The target is a transcription factor TFIIB cyclin-like domain-containing protein from a Nitrososphaeraceae archaeon: MPLIDPVKCVLKLANKTGVSEKIKRAGIAYMKQVMDSNASAGRDPMGLAATVLYIACQNYGDRSRSQKYFADAAGISDVTIRNRYQELRRKILVYQHK

The starting design is an 85-residue minibinder: SRFAIVDGLYDVLFKNIKKYTKKELIAMLDALDIWYNAPDAEEPAQKEITKYLKKVADTPEVKAAVAKAIKDPEGGFKEIIKILN

This is the structural model for those sequences.
Amino acid sequence: MPLIDPVKCVLKLANKTGVSEKIKRAGIAYMKQVMDSNASAGRDPMGLAATVLYIACQNYGDRSRSQKYFADAAGISDVTIRNRYQELRRKILVYQHK
Amino acid sequence: SRFAIVDGLYDVLFKNIKKYTKKELIAMLDALDIWYNAPDAEEPAQKEITKYLKKVADTPEVKAAVAKAIKDPEGGFKEIIKILN
């Protein structure tokens, strides 16, 4: 089974949802941080991508898109984003400290 | 809801990240995880959360909301989030 690159999933989803270039670049950077912290292991790459883009929108003040919006765009359940949100937001905050 | 409170507390942490050492940030994040996911360890987690929120601002308004959080954690945390954001 081929492995899907989670960073490419972020790019695909960012283009599909029309988020700003600033948010798109933040989402790519967050996904790389998630992968560096080994938080991506065994998880659906599109689920991770939807979650990191949602976080990027929140961090840059773009609250126009719900968790359900990103879940629908990624073809996953919004429960998946809700379950990933705390873990990934925690890791992004810790990675960005200092 | 508890999800909305945790989300709001992450916003407070992000806005005030320079006020914490890395160790303090991790301790706060661990307490939020416990508070959200482990109801039988809820009370110690609430104490830890309020301790770190007071490091952002220890004003009369924050002190009052911390006191409220003892009896009504969701209500008290909502007020603290509103004050600090």

The site is mostly helical. It offers the positive charges of target R63, R89 and R90, alongside the ring of Y85 and an exposed stretch around L93, V94 and H97. The binder meets it with its first two helices. Binder D7, D11 and D30 pair with the arginines, while binder Y10, F14 and I17 gather around target L93.

Every structure and outcome here is computed, with the modelled interface as the basis for judgment, and none is measured. Each trial makes replacements in the binder and is compared with the reference, the highest-ranked design up to that point.

Trial 1. What happens when L29A shortens a side chain in the binder's second helix?

Result: L29A is predicted to boost binding. The leucine rests against target R90 and makes a backbone hydrogen bond with it; alanine keeps the contact without the bond. Elsewhere, binder D7 gains a hydrogen bond to target Y54, and binder K22 replaces L25 against target V94. The smaller residue may let the helices settle differently. L29A enters the reference.

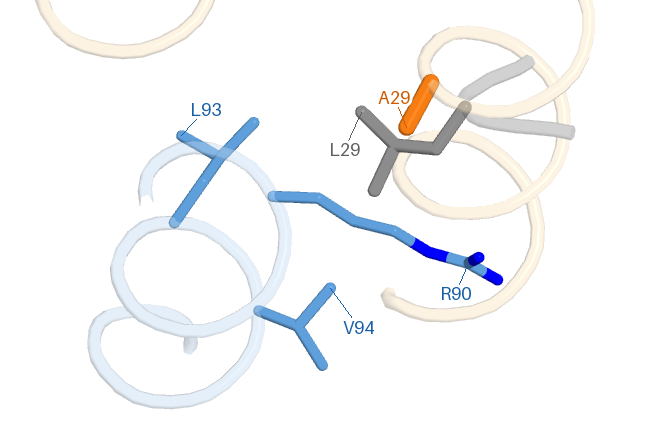
L29A beside target R90, L93 and V94, with the old side chain gray, the new one orange and target residues blue. Throughout, dashed lines are the polar contacts of just the one model drawn; some don't hold up in repeat predictions, and the text doesn't count them.

Trial 2. How does the first helix respond to F14E+I17A?

Result: The pair ranks far worse, and the variant cannot be placed reliably on the target. Binder F14 and I17 both lie against target L93 and Q96. Putting a charge at one position and a methyl group at the other probably strips away that hydrophobic cover, though the two effects cannot be separated.

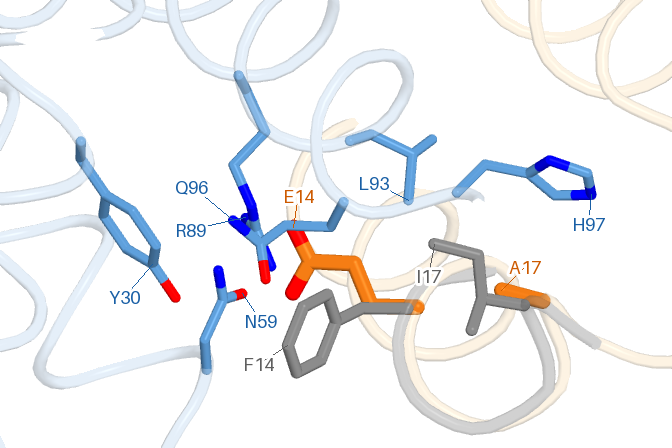
F14E+I17A laid onto the earlier design's pose, near target N59, L93, Q96 and H97.

Trial 3. What does D11I, an exchange of charge for hydrophobic bulk, do?

Result: D11I is predicted to diminish binding sharply, leaving no dependable model of the complex. Binder D11 forms salt bridges with target R63 and R89, which isoleucine cannot do. In this background, those charge pairs may help fix the binder's position.

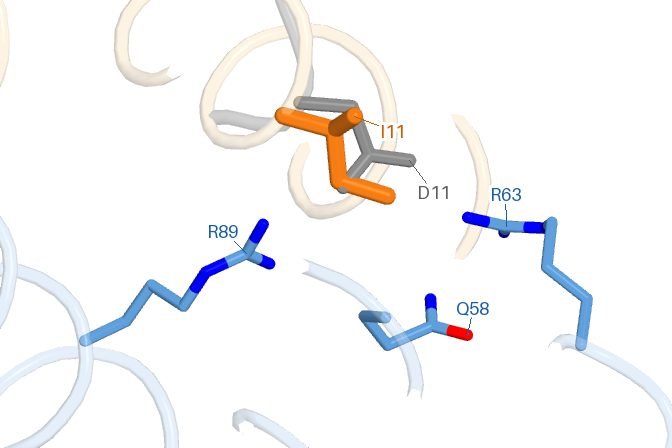
D11I laid onto the earlier design's pose, near target Q58, R63 and R89.

Trial 4. What about D11I+Y20F+A38S+I83L?

Result: This combination ranks better. Binder I11 gives up the salt bridges and leans on target Q58. In the binder's loop, F20 keeps the backbone hydrogen bond that tyrosine makes to target H97, while positions 38 and 83 stay off the interface. Binder F14 also gains contact with target Y60, and binder I26 with target V94.

Since D11I alone ranks far worse, its effect evidently depends on its companions, but the contacts do not reveal which one matters. All four replacements are carried forward.

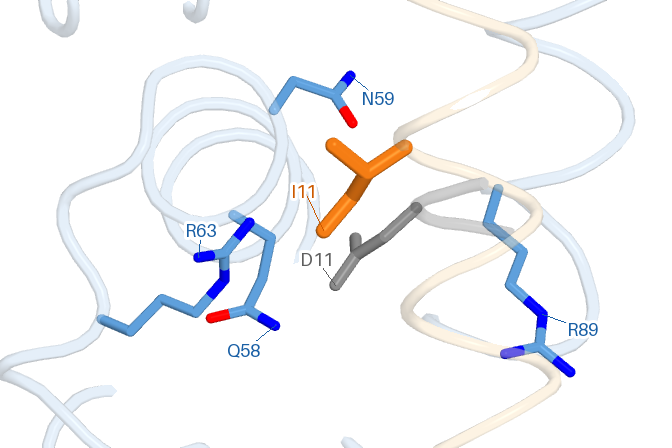
D11I among target Q58, N59, R63 and R89.

Trial 5. Where does F3K+I11D+I17A+L25S leave the design?

Result: It ranks far worse, with its placement on the target uncertain. In the reference, binder F3 touches target Y85, I11 touches target Q58, and I17 and L25 flank target H97. All four lose hydrophobic surface at once, a plausible cause that the return of aspartate at 11 does not offset.

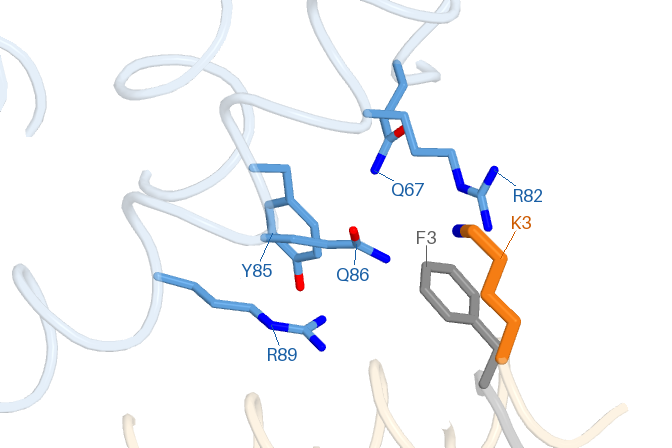
F3K near target Q67, R82, Y85, Q86 and R89.

Trial 6. Does the charge reversal E43K, in the binder's third helix, make a difference?

Result: The ranking is essentially unchanged. Neither glutamate nor lysine makes lasting contact with the target, which probably explains the indifference. The reference keeps E43.

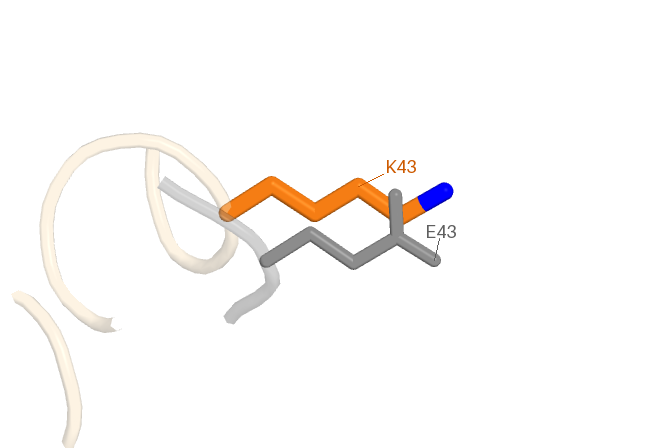
E43K, with no target residue close enough to be drawn.

Trial 7. How does L13Y+K22E fare?

Result: Predicted binding is diminished. Binder Y13 touches target L93, as the leucine does. Binder E22 forms a salt bridge with target K98, but abandons the lysine's contacts with target V94 and H97. The new charge pair may be a poor trade for that packing, or tyrosine may fit less well. Neither is kept.

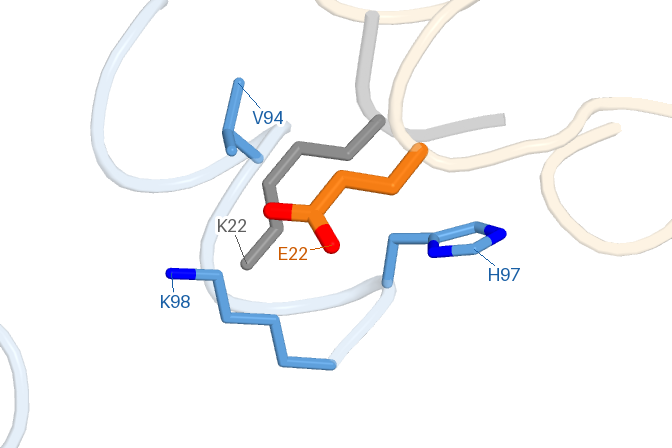
K22E beside target V94, H97 and K98.

Trial 8. What follows from F3L+Y10H?

Result: The variant ranks far worse and yields no trustworthy binding geometry. Binder F3 lies against target Y85, and binder Y10 spans target R89, R90 and L93. A broad aromatic ring suits both leucine and the long stems of arginines; the smaller, more polar histidine may cover them poorly. F3L could also contribute.

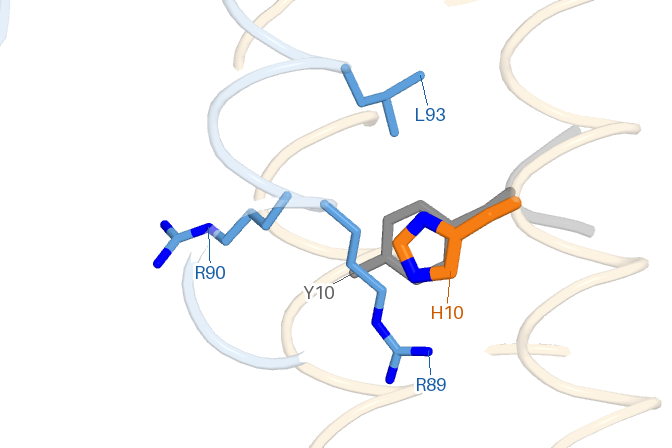
Y10H beside target R89, R90 and L93.

Trial 9. What is the effect of V6W+I11H+L13W+T21S?

Result: The set is predicted to diminish binding greatly. Where valine only grazes target R89, binder W6 reaches target Y85, Q86 and R89, and binder W13 stays against target L93. But binder H11 loosens the contact with target Q58, and S21, like threonine, only brushes target H97. Salt bridges also vanish between binder D7 and target R89, and between binder D33 and target R90. The added bulk may push these pairs apart.

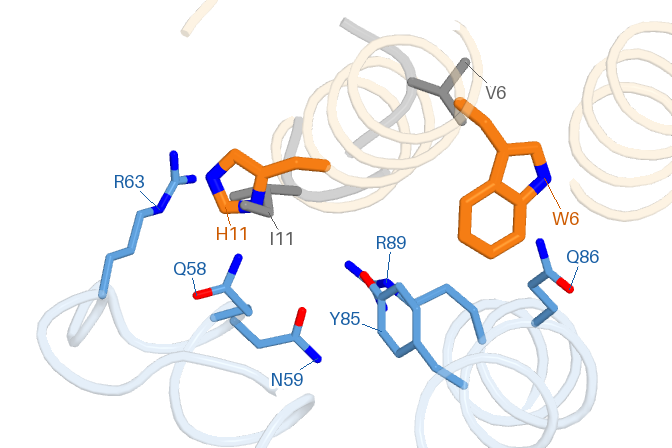
I11H and V6W among target Q58, R63, Y85, Q86 and R89.

Trial 10. What do the polar replacements V6E+I17Q bring?

Result: They rank far worse. Binder E6 gains a salt bridge with target R89. Binder Q17 makes a backbone hydrogen bond to target H97, but loses the isoleucine's packing against target Q96 and H97. Polar bonds seem not to repay that loss, although E6 could itself be unfavorable beside its acidic neighbor D7.

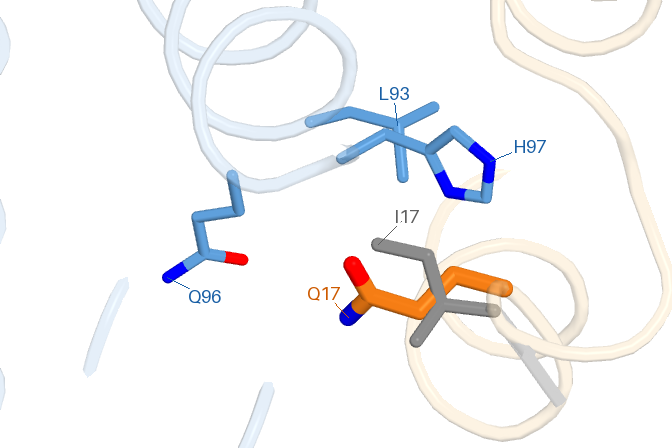
I17Q near target L93, Q96 and H97.

Trial 11. How does A29M+I70E compare with the reference?

Result: The pair is predicted to boost binding. Binder M29 keeps alanine's contact with target R90 and extends to L93. Binder F14 and L25 also close on target L93, while contacts with target V94 fall away. Position 70, in the fourth helix, is off the interface before and after. Fuller burial of L93 could explain the gain, but so could an indirect effect of E70. Both join the reference.

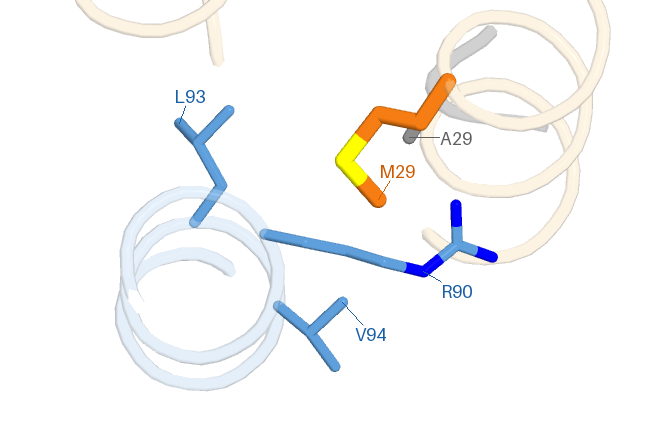
A29M beside target R90, L93 and V94.

Trial 12. What does a positive charge do in I11K?

Result: I11K ranks worse. Lysine preserves the contact with target Q58 and adds a hydrogen bond to it, but brings its charge close to target R63. Repulsion likely outweighs the new bond, and I11 stays.

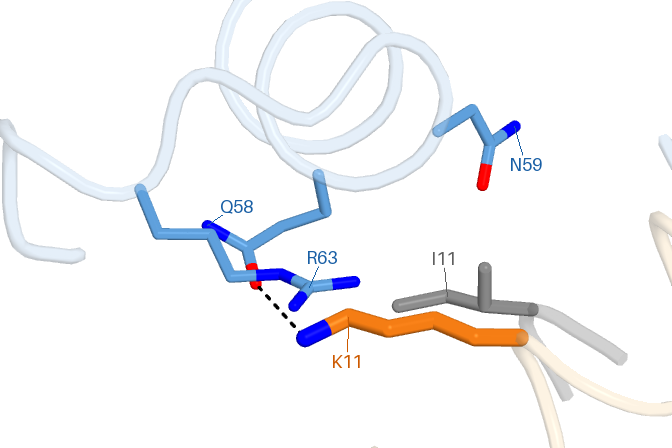
I11K among target Q58, N59 and R63.

Trial 13. How does the interface respond to Y10D+F14Y?

Result: Predicted binding is much diminished, and no reliable complex emerges. Binder Y10 covers target R89 and L93, and binder F14 sits against target N59, Y60 and L93. Aspartate might complement an arginine, but cannot replace a ring's surface. The hydroxyl added at 14 may also be hard to accommodate.

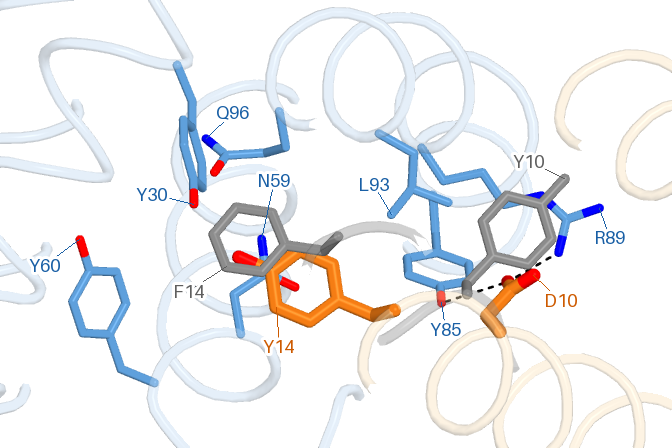
F14Y and Y10D among target N59, Y60, R89 and L93.

Trial 14. What comes of I11D+V12I+F14Q+I17S?

Result: This design ranks far worse. Binder D11 recovers the salt bridges with target R63 and R89, and binder Q14 hydrogen-bonds to target N59 and R89 while still touching L93. Binder S17 makes a backbone hydrogen bond to target H97 but loses the isoleucine's packing on that side. Position 12 remains out of contact. Again, added polar bonds appear unable to stand in for hydrophobic bulk.

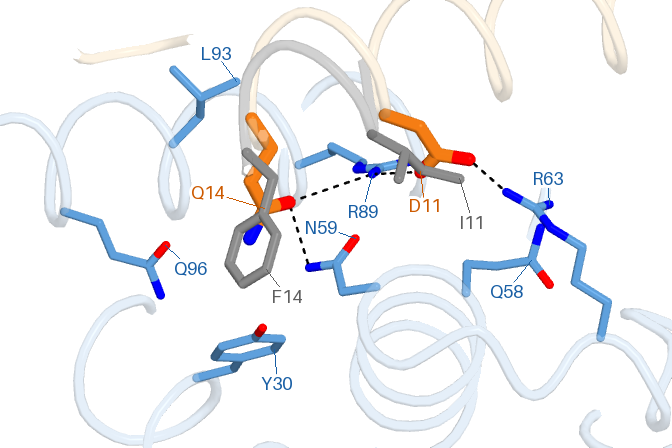
F14Q and I11D among target Q58, N59, R63, R89 and L93.

Trial 15. What happens with D7V alone?

Result: D7V is predicted to diminish binding severely, and the binder's position becomes uncertain. Binder D7 forms a salt bridge with target R89 and a hydrogen bond with target Y85. Valine can make neither, which suggests that the carboxylate is an anchor.

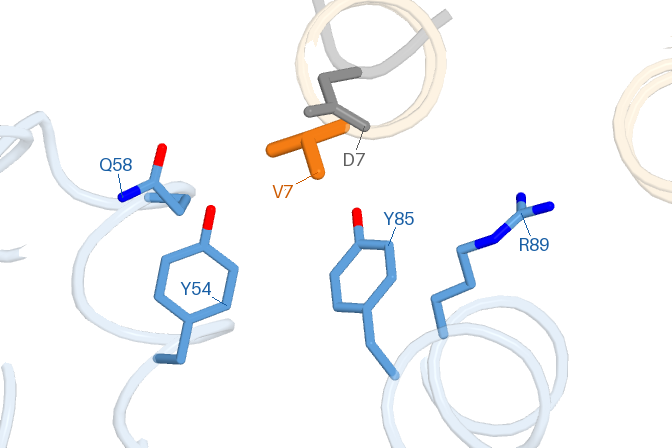
D7V near target Y54, Q58, Y85 and R89.

Trial 16. And what of D7L+F14Y?

Result: These replacements also rank far worse, without a credible docked structure. Leucine, like valine, cannot supply the aspartate's bonds to target Y85 and R89. That could account for the whole drop, so the effect of tyrosine at binder position 14, facing target N59, Y60 and L93, remains unresolved.

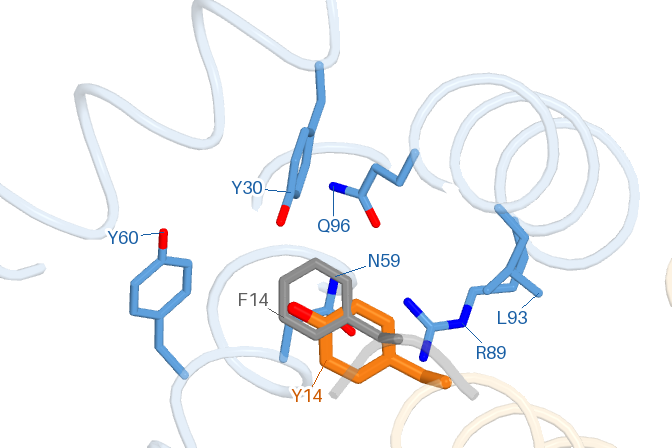
F14Y among target N59, Y60, R89 and L93.

Trial 17. Which way does M29A+P44A move the design?

Result: The pair ranks better. Binder A29 only skims target R90 and L93, where methionine presses against them, and position 44 has no lasting target contact. Binder F14 gains target R89 and I92, while binder D7 loses its hydrogen bond to target Y85 but keeps its salt bridge.

Alanine generally suits helices better than proline, so P44A may help through the fold, though it is not tested alone. Methionine at 29 is evidently dispensable here. Both replacements are carried forward.

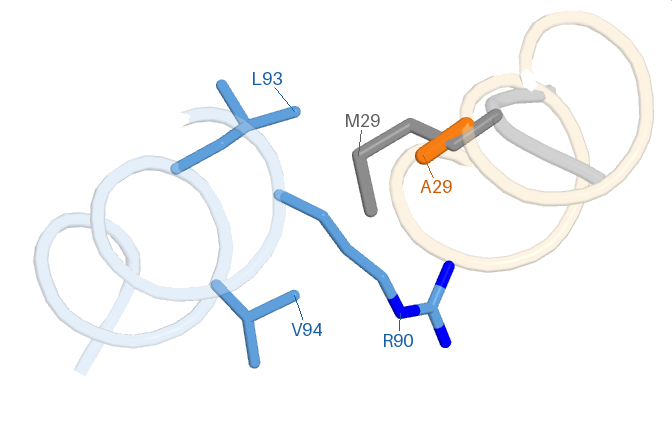
M29A beside target R90, L93 and V94.

Trial 18. What does L13F+D30E do, lengthening two side chains while keeping their character?

Result: The pair is predicted to diminish binding substantially. Binder F13 makes only glancing contact with target L93, and binder E30 loses the aspartate's salt bridge to target R90. Binder F14 also slips from target R89 and I92, and binder I17 from target L93. Size and reach seem to matter even when the chemistry is conserved.

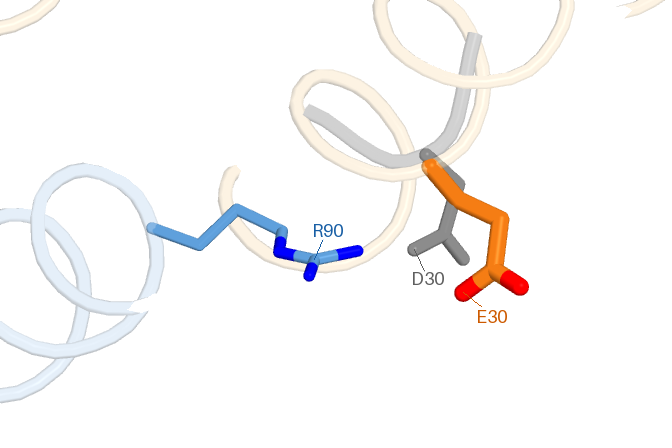
D30E beside target R90.

The best design overall comes from trial 17. It carries D11I+Y20F+L29A+A38S+P44A+I70E+I83L, ranks far better than the start, and has a confidently predicted interface.

Its sequence is: SRFAIVDGLYIVLFKNIKKFTKKELIAMADALDIWYNSPDAEEAAQKEITKYLKKVADTPEVKAAVAKAEKDPEGGFKEIIKLLN

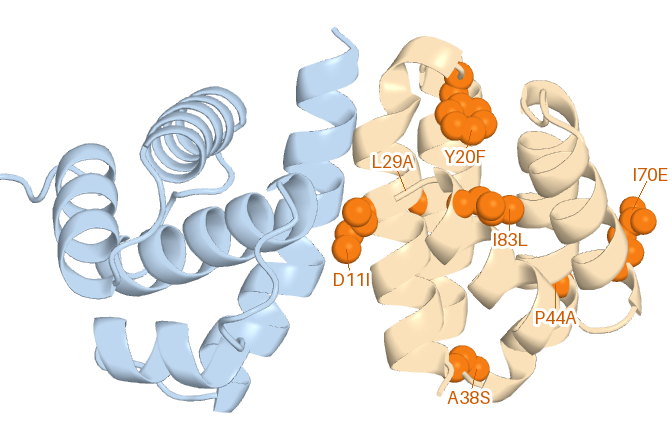
The final complex, with the target pale blue, the binder pale orange and side chains that differ from the start as orange spheres.

What, then, does this target want? The predictions favor a hydrophobic cluster around target L93, with aromatic rings at binder positions 10 and 14, leucine at 13 and isoleucine at 17. They favor aspartates at binder positions 7 and 30, paired with target R89 and R90. The support is most direct for D7, since most of the other positions are changed only in groups. At the end of the site, target H97 is held by backbone hydrogen bonds with binder F20 and K22 and by packing from I17, K22 and L25.

Binder position 29 can be small. Position 11 accepts isoleucine against target Q58, but only in a suitable background. The predictions argue against a positive charge near target R63, a hydrophobic residue at binder position 7, and larger rings at 13 in the combinations tried. They also consistently disfavor designs that shrink the hydrophobic cluster or make it polar, even when new hydrogen bonds or salt bridges appear.